A nanobody against an SbtR-like regulator domain

How does a binder grip a surface that is part grease, part charge and part bare backbone? This site, on the SbtR-like C-terminal domain of a transcriptional regulator from Actinomycetes, offered hydrophobic side chains on helices alongside loops bearing charged residues, glycines and alanines. A partner had to cover the nonpolar patches without stranding polar groups away from water.

The target sequence was: MVESGIDAVAEAGPALGGSLPPGEALDRWIQRFAELLGTKRGLASALHSGDPAFAGLPDYFTSRLGPALEALLDAARADGAVRGDVDAEEVLHAITVLCRPVPGRGPEYNRRVVGVFVDGLRTRR

The starting nanobody was: QVQLQESGGGLVQPGGSLRLSCIASGRIDDILIMGWFRQVPGKERTFVSGIILDFDAPYYVNSVKGRFTISRDRAKNTVYLQMNSLKPEDTAVYYCAAYDQYEGSIYWGQGTQVTVSS

Predicted starting complex, target first:
């Protein structure tokens, strides 16, 4: 069976969670999601367009990626690695906004900004 | 700069099946999503199914989930909609659509009629 890039990101959640400390697993997963969005620069914009042509697309992304992110985020919170006041839906939304193309910048810029956001999730201990 | 040609519509009894095809031509390298919409006379065009081409990631409106399957043949630049367990409420003109990721333009086909009646 050929897996889609979205399916690969969804399935990376359990693999990362099983092999890395929870905060690191969350970080790596979020970067993989950002890389997926960067491979098709218009995808993040389509998710936020509000155009009826994409009416099912946000729900599709939430249903496919939400469970993986929620599990990683829950584990990271339980480990004390990240703040407790942000949920998976908010994180997904933030990542898709941060991955929208910026004129004059490439996808590495978006990944850097996503990295700053992830640092903001971490608890200072 | 993108041309879409649908085919496969027709008349079918409730419970029947049809397969729609949409062939894309022209400047197709930047198409992100192809999909199907349908329109009943006097109403707005509504979303049915879409596929994110590079990921082969299908998605559907809830009313057709489990009955319709979208797929693509990359070599032929063709997207298919397999429509099973058809109901009278599926009667509509079905339009193929393509979304260009750089210009943000949506291209439409001419439509193919699907009629489900006894």
């Amino acid at each position: 069976m050929v897996e889609s890039g979205i399916d690969a990101v969804a399935e990376a959640g359990p693999a990362l969670g099983g092999s890395l400390p929870p905060g690191e697993a969350l970080d790596r997963w979020i970067q993989r999601f950002a890389e997926l969005l960067g491979t098709k620069r218009g995808l993040a914009s389509a998710l936020h367009s509000g155009d009826p042509a994409f009416a099912g697309l946000p729900d599709y992304f939430t249903s496919r990626l939400g469970p993986a992110l929620e599990a990683l985020l829950d584990a990271a919170r339980a480990d004390g690695a990240v703040r407790g006041d942000v949920d998976a839906e908010e994180v997904l939304h933030a990542i898709t906004v941060l991955c929208r193309p910026v004129p004059g910048r490439g996808p590495e810029y978006n990944r850097r900004v996503v990295g700053v956001f992830v640092d903001g999730l971490r608890t200072r201990r | 700069q993108v041309q879409l040609q649908e085919s496969g519509g027709g008349l079918v009894q409730p419970g029947g099946s049809l397969r729609l095809s949409c062939i894309a031509s022209g400047r197709i390298d930047d198409i992100l999503i192809m999909g199907w919409f349908r329109q009943v006379p006097g109403k707005e065009r509504t979303f049915v199914s879409g596929i994110i081409l590079d990921f082969d990631a299908p998605y559907y409106v809830n009313s057709v989930k489990g009955r319709f399957t979208i797929s693509r043949d990359r070599a032929k630049n063709t997207v298919y909609l397999q429509m099973n367990s058809l109901k009278p409420e599926d009667t509509a003109v079905y339009y193929c659509a393509a979304y260009d990721q750089y210009e943000g333009s949506i291209y439409w086909g001419q439509g193919t009629q699907v009629t489900v009646s006894s």

Nothing was measured in a lab; every structure and every outcome came from computational prediction. Numbering ran sequentially along each chain, without an antibody scheme. Edits were always made in the nanobody, on the best design so far, the incumbent.

The first mutant paired Leu32Val in CDR1 with Ile52Tyr in CDR2. Leu32 lay against the target's Lys40 and Leu43, and Ile52 against its Leu57 and Phe61. The pair was predicted to impair binding, and no reliable pose emerged. A shortened side chain might have left a gap, or a ring might have caused crowding.

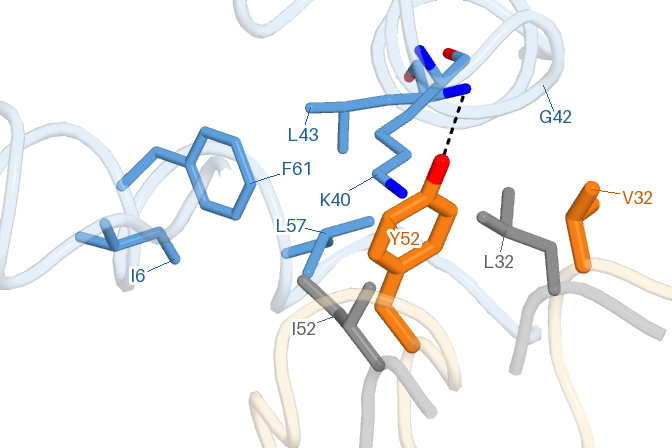
Leu32Val and Ile52Tyr near the target's Lys40, Leu43, Leu57 and Phe61, with old side chains gray, new ones orange and target residues blue. Only one of the repeated predictions is pictured each time, with dashes for its possible hydrogen bonds; a bond that most other predictions lack is treated as absent in the text.

Next came Pro58Ala in CDR2 and Gly104Leu in CDR3. Pro58 grazed the target's Tyr60, while Gly104 had no stable contact. Together they were predicted to improve binding, and this mutant became the incumbent. Ala58 still grazed Tyr60, and Leu104 brushed the target's Gly42 and Ser45. The binder's Tyr99 gained a hydrogen bond to the target's Gly42 backbone and contact with Ala46, while Ile106 reached the target's Phe54. CDR3 may have settled more closely, though neither edit could be credited alone.

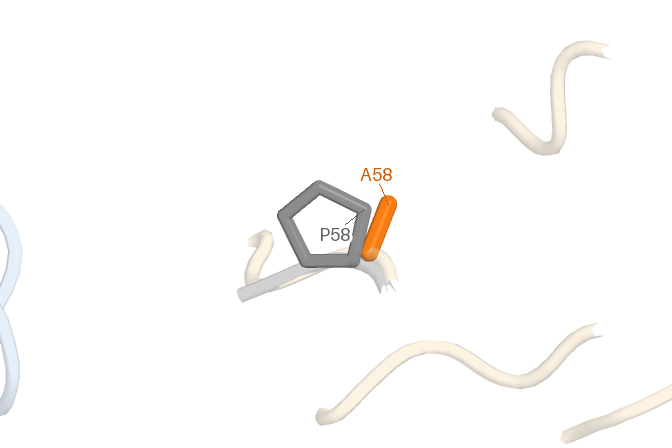
Pro58Ala, with no target residue near enough to draw.

Leu32Arg and Gln101Arg replaced the leucine beside the target's Lys40 and Leu43 and a CDR3 glutamine that hydrogen-bonded to its Arg41 backbone. Predicted binding was severely impaired. There was no dependable pose, but two new positive charges beside the target's lysine and arginine suggested repulsion.

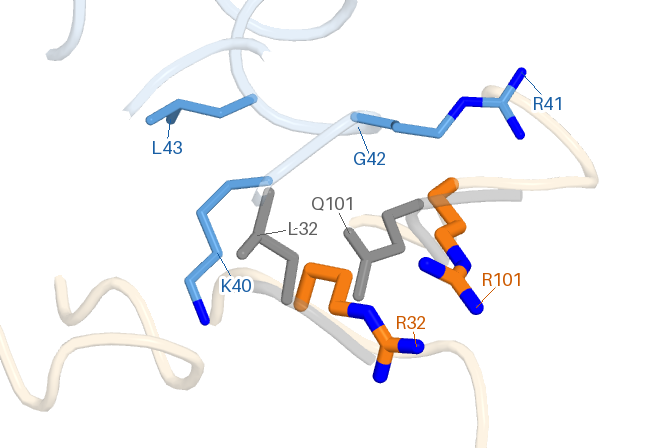
Leu32Arg and Gln101Arg with the target's Lys40, Arg41, Gly42 and Leu43.

Asp54Val was then combined with Ile106Phe. The binder's Asp54, in CDR2, formed a salt bridge with the target's Lys40, and Ile106, in CDR3, rested on its Asp51, Ala53 and Phe54. This was predicted to impair binding sharply, leaving the pose uncertain. Either the lost charge pair or the bulky ring could have been responsible.

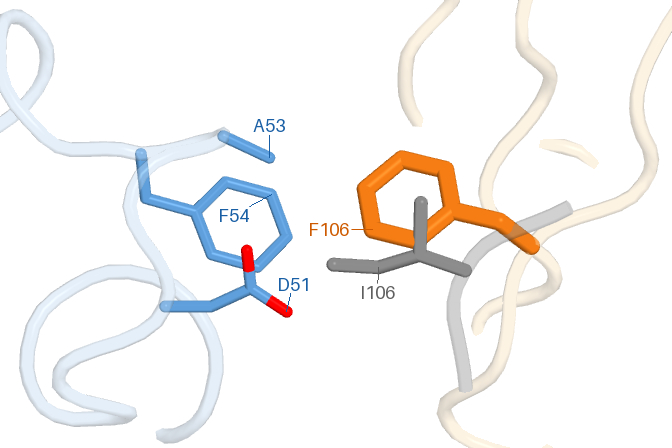
Ile106Phe beside the target's Asp51, Ala53 and Phe54.

Another mutant joined Asp54Val to Gln101Glu, altering both the salt bridge to the target's Lys40 and the residue bonded to its Arg41 backbone. Predicted binding stayed about the same, and the incumbent remained. Val54 and Glu101 both touched Lys40, and Glu101 hydrogen-bonded to the target's backbone at Arg41 and Gly42. Losing the aspartate was thus tolerable here, which cast suspicion on the earlier Phe106, although the glutamate might have been compensating.

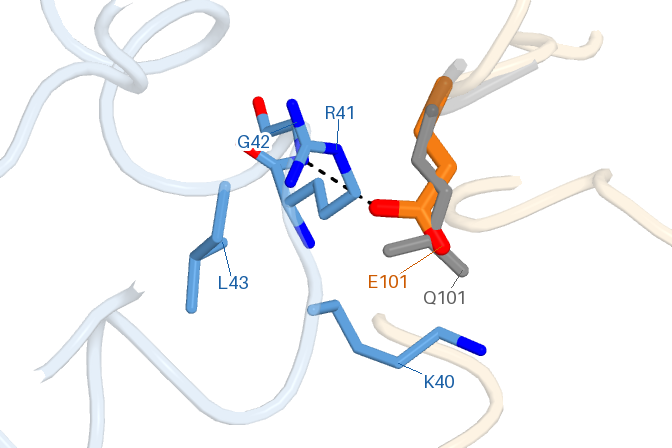
Gln101Glu with the target's Lys40, Arg41, Gly42 and Leu43.

Leu32His and Ile106Tyr put rings in place of the leucine on the target's Lys40 and Leu43 and the isoleucine on its Asp51, Ala53 and Phe54. The combination was predicted to impair binding greatly and gave no trustworthy pose. Both aromatic edits at 106 had now fared badly, perhaps for lack of room, but neither had been made alone.

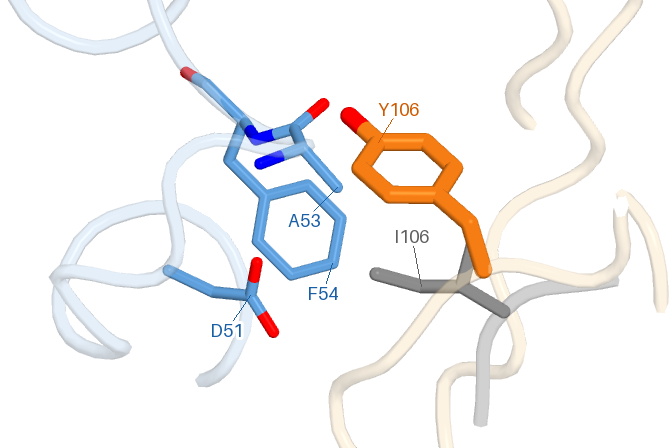
Ile106Tyr, laid onto the earlier design's pose, by the target's Asp51, Ala53 and Phe54.

Tyr99Thr, a single edit in CDR3, removed a side chain that bonded to the target's Gly42 backbone and lay on its Ala46 and Phe54. It made little difference to predicted binding and was not kept. Thr99 retained only the Phe54 contact. The binder's Gln101 gained contacts with the target's Lys40 and Gly42, and Leu104 settled on Gly42, while Ile106 lost the target's Phe54 and Trp108 its Ala53. Gains and losses apparently cancelled.

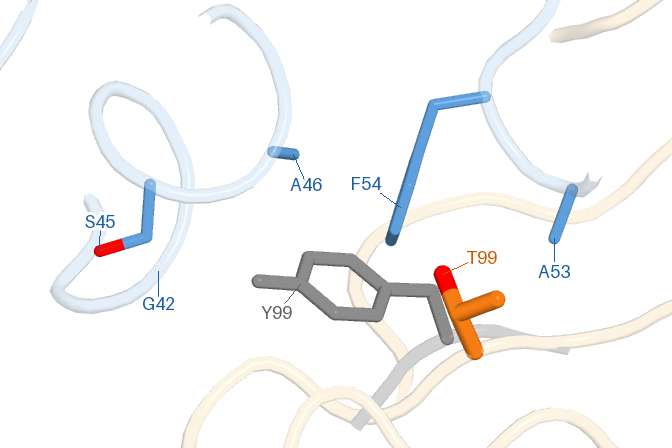
Tyr99Thr among the target's Gly42, Ser45, Ala46, Ala53 and Phe54.

With Ile33Phe in CDR1 and Phe55Ile in CDR2, two side chains traded identities. Ile33 had only skimmed the target's Ala46 and Leu57, whereas the binder's Phe55 covered its Ile6, Leu36 and Lys40. The swap was predicted to impair binding. Phe33 met the target's Ala53 and Phe54, Ile55 no longer reached Leu36, and the pose shifted. The binder's Leu32 and Ile52 gained the target's Phe54 but lost Lys40 and Phe61, respectively. Moving the bulk seemed to have pulled the nanobody off its seat.

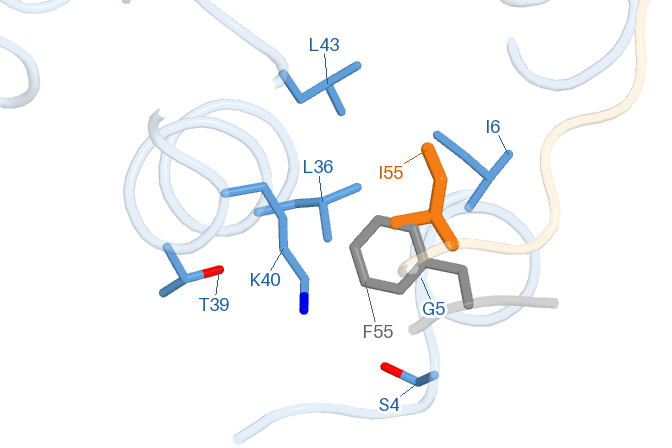
Phe55Ile near the target's Ile6, Leu36, Lys40 and Leu43.

Leu32His was then made by itself, again at the contact with the target's Lys40 and Leu43. It was predicted to impair binding severely, with no credible pose. A flat, polar imidazole probably suited this nonpolar contact poorly. Since histidine was enough to do such damage, the earlier Tyr106 could not be judged.

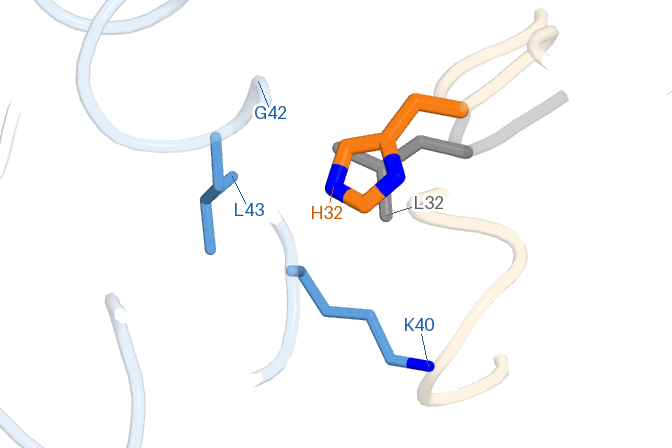
Leu32His beside the target's Lys40, Gly42 and Leu43.

Ile52Arg changed the residue nestled against the target's Leu57 and Phe61. A large impairment of binding was predicted, and the pose could not be established. Burying a long, charged side chain among hydrophobic ones was likely too costly.

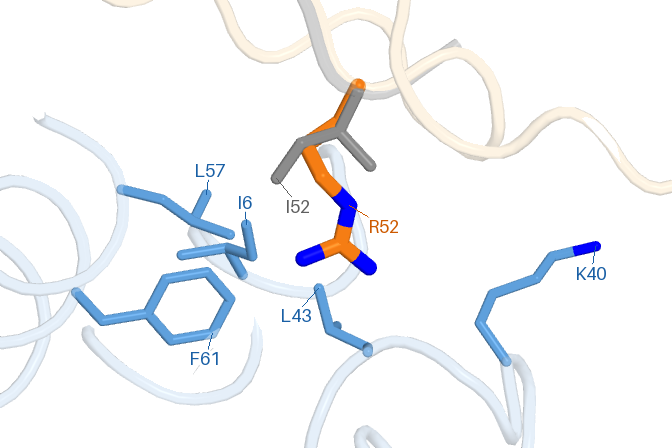
Ile52Arg, laid onto the earlier design's pose, near the target's Leu43, Leu57 and Phe61.

Tyr99Thr and Gln101Glu were next made together, replacing the tyrosine on the target's Gly42, Ala46 and Phe54 and the glutamine bonded to its Arg41 backbone. This mutant was predicted to improve binding and took over as incumbent. Glu101 formed a salt bridge with the target's Lys40 and hydrogen bonds to the Arg41 and Gly42 backbone. Thr99 held the target's Phe54, and Leu104 spread onto Ala46 and Phe54, although Ile106 and Trp108 each lost a contact. Because threonine alone had been neutral, the glutamate probably mattered, perhaps needing Asp54 in place or the space the tyrosine vacated.

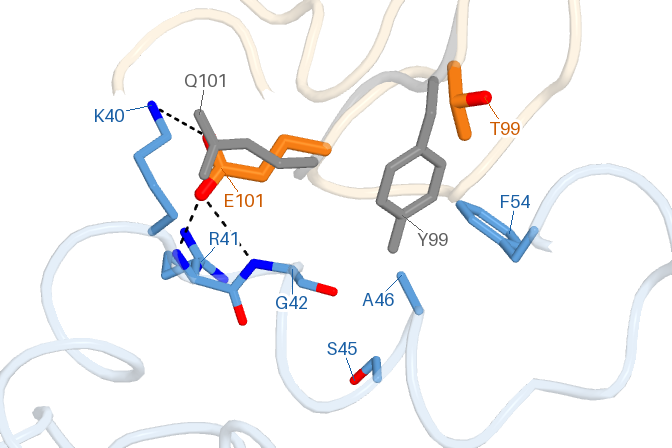
Tyr99Thr and Gln101Glu with the target's Lys40, Arg41, Gly42, Ala46 and Phe54.

Ile52Trp and Thr99Leu enlarged the residue on the target's Leu57 and Phe61 and the one on its Phe54. Binding was predicted to be heavily impaired, and no convincing pose was found. Tryptophan may have overfilled the space at 52, though the leucine's share was unknown.

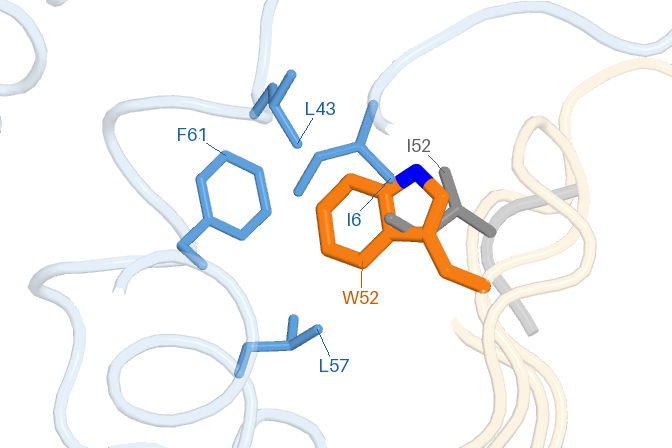
Ile52Trp by the target's Ile6, Leu43, Leu57 and Phe61.

Ala58Val and Thr99Val followed, at a glancing contact with the target's Tyr60 and a firmer one with its Phe54. They were predicted to impair binding. Both valines kept those contacts, but the binder's Leu104 lost the target's Ala46. The threonine hydroxyl or the small alanine may have helped position the loops, but the contacts did not settle which.

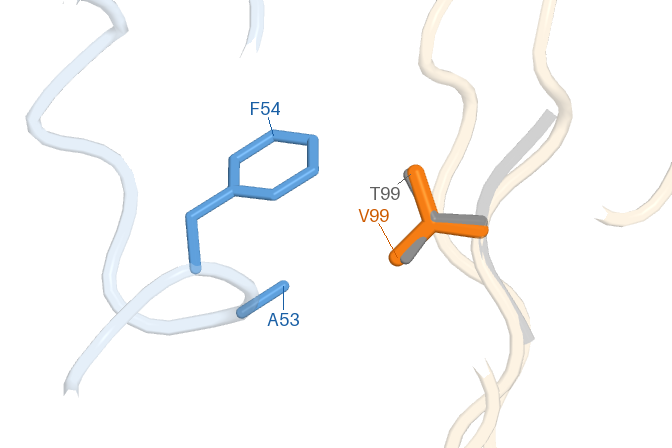
Thr99Val beside the target's Ala53 and Phe54.

Ile106Val trimmed one carbon from a side chain that now touched only the target's Ala53. The edit was predicted to improve binding, giving a new incumbent. Val106 kept the same contact, so the contacts did not explain the gain. An easier fit for a smaller residue would agree with the poor showing of both aromatic mutants.

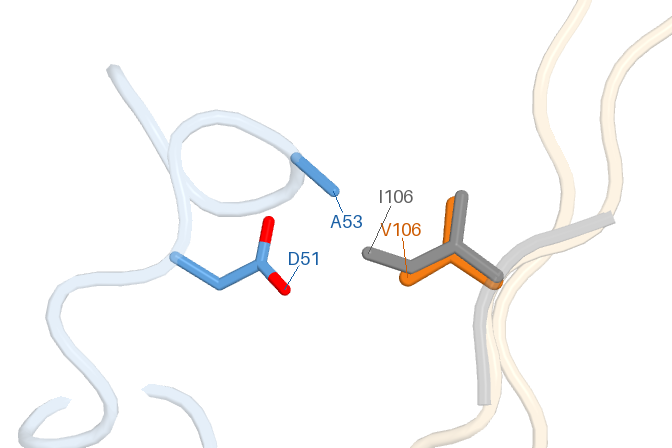
Ile106Val near the target's Asp51 and Ala53.

Tyr59Trp enlarged a CDR2 ring lying across the target's Gly56, Leu57 and Tyr60. It was predicted to impair binding greatly. Trp59 nevertheless kept all those contacts and added a hydrogen bond to the target's Ala55 backbone. Elsewhere the binder gained the target's Thr39 and Arg41, but Ile33 lost Leu57, framework Phe47 lost Gly56, and the binder's Phe55 lost Lys40. The larger ring may have pried its neighbors away, at a cost the new bond could not repay.

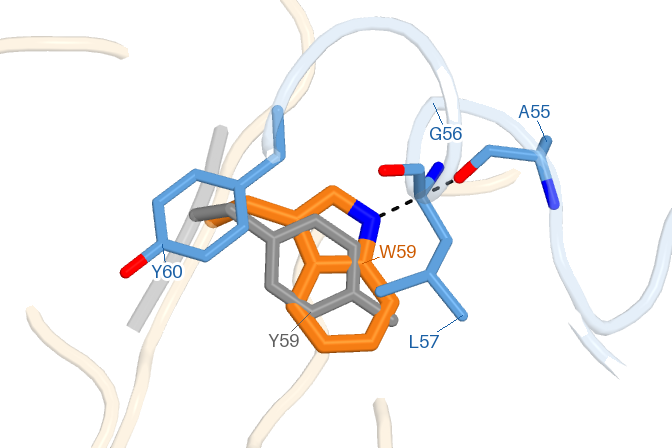
Tyr59Trp with the target's Ala55, Gly56, Leu57 and Tyr60.

Leu32Trp and Ile52Tyr placed aromatics where aliphatic side chains had met the target's Lys40 and Leu43 and its Leu57 and Phe61. Predicted binding was drastically impaired, without a reliable pose. Crowding was plausible, and every mutant altering either position had fared poorly, suggesting that shape mattered along with hydrophobicity.

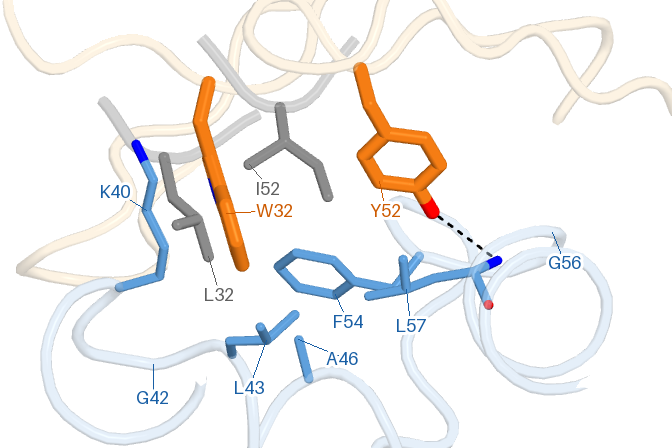
Leu32Trp and Ile52Tyr near the target's Lys40, Leu43, Phe54 and Leu57.

Tyr59Gly and Glu101Arg removed the ring on the target's Gly56, Leu57 and Tyr60 and reversed the charge facing its Lys40 and Arg41. The two were predicted to impair binding severely, and no pose could be trusted. Lost packing and charge repulsion were both plausible causes.

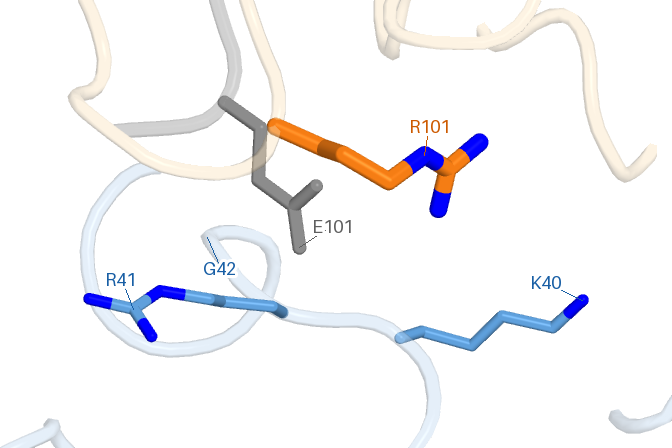
Glu101Arg beside the target's Lys40, Arg41 and Gly42.

The best design therefore carried Pro58Ala, Tyr99Thr, Gln101Glu, Gly104Leu and Ile106Val. It was predicted to bind far better than the start, with a confidently modelled interface.

Its sequence was: QVQLQESGGGLVQPGGSLRLSCIASGRIDDILIMGWFRQVPGKERTFVSGIILDFDAAYYVNSVKGRFTISRDRAKNTVYLQMNSLKPEDTAVYYCAATDEYELSVYWGQGTQVTVSS

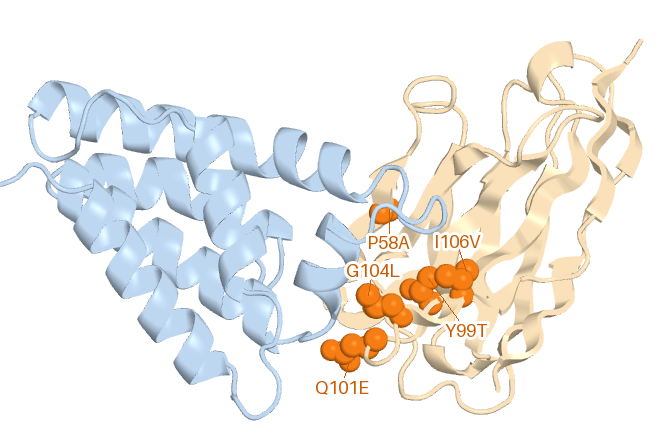
The final complex, with the target pale blue, the binder pale orange and side chains that differ from the start as orange spheres.

What did this target want? The predictions favored a closely fitted hydrophobic core: the binder's Leu32 on the target's Lys40 and Leu43, Ile52 on Leu57 and Phe61, Phe55 on Ile6 and Leu36, and Tyr59 along Gly56, Leu57 and Tyr60. They favored negative charge around the target's Lys40, supplied by the binder's Asp54 and Glu101. Over the target's Ala46, Ala53 and Phe54, they favored modest side chains in the binder, namely Ile33, Thr99, Leu104 and Val106. They argued against histidine at 32, arginine at 52 and tryptophan at 59 and, less certainly because the edits came in pairs, against positive charge facing Lys40 and Arg41 and bulky rings at 32, 52 or 106.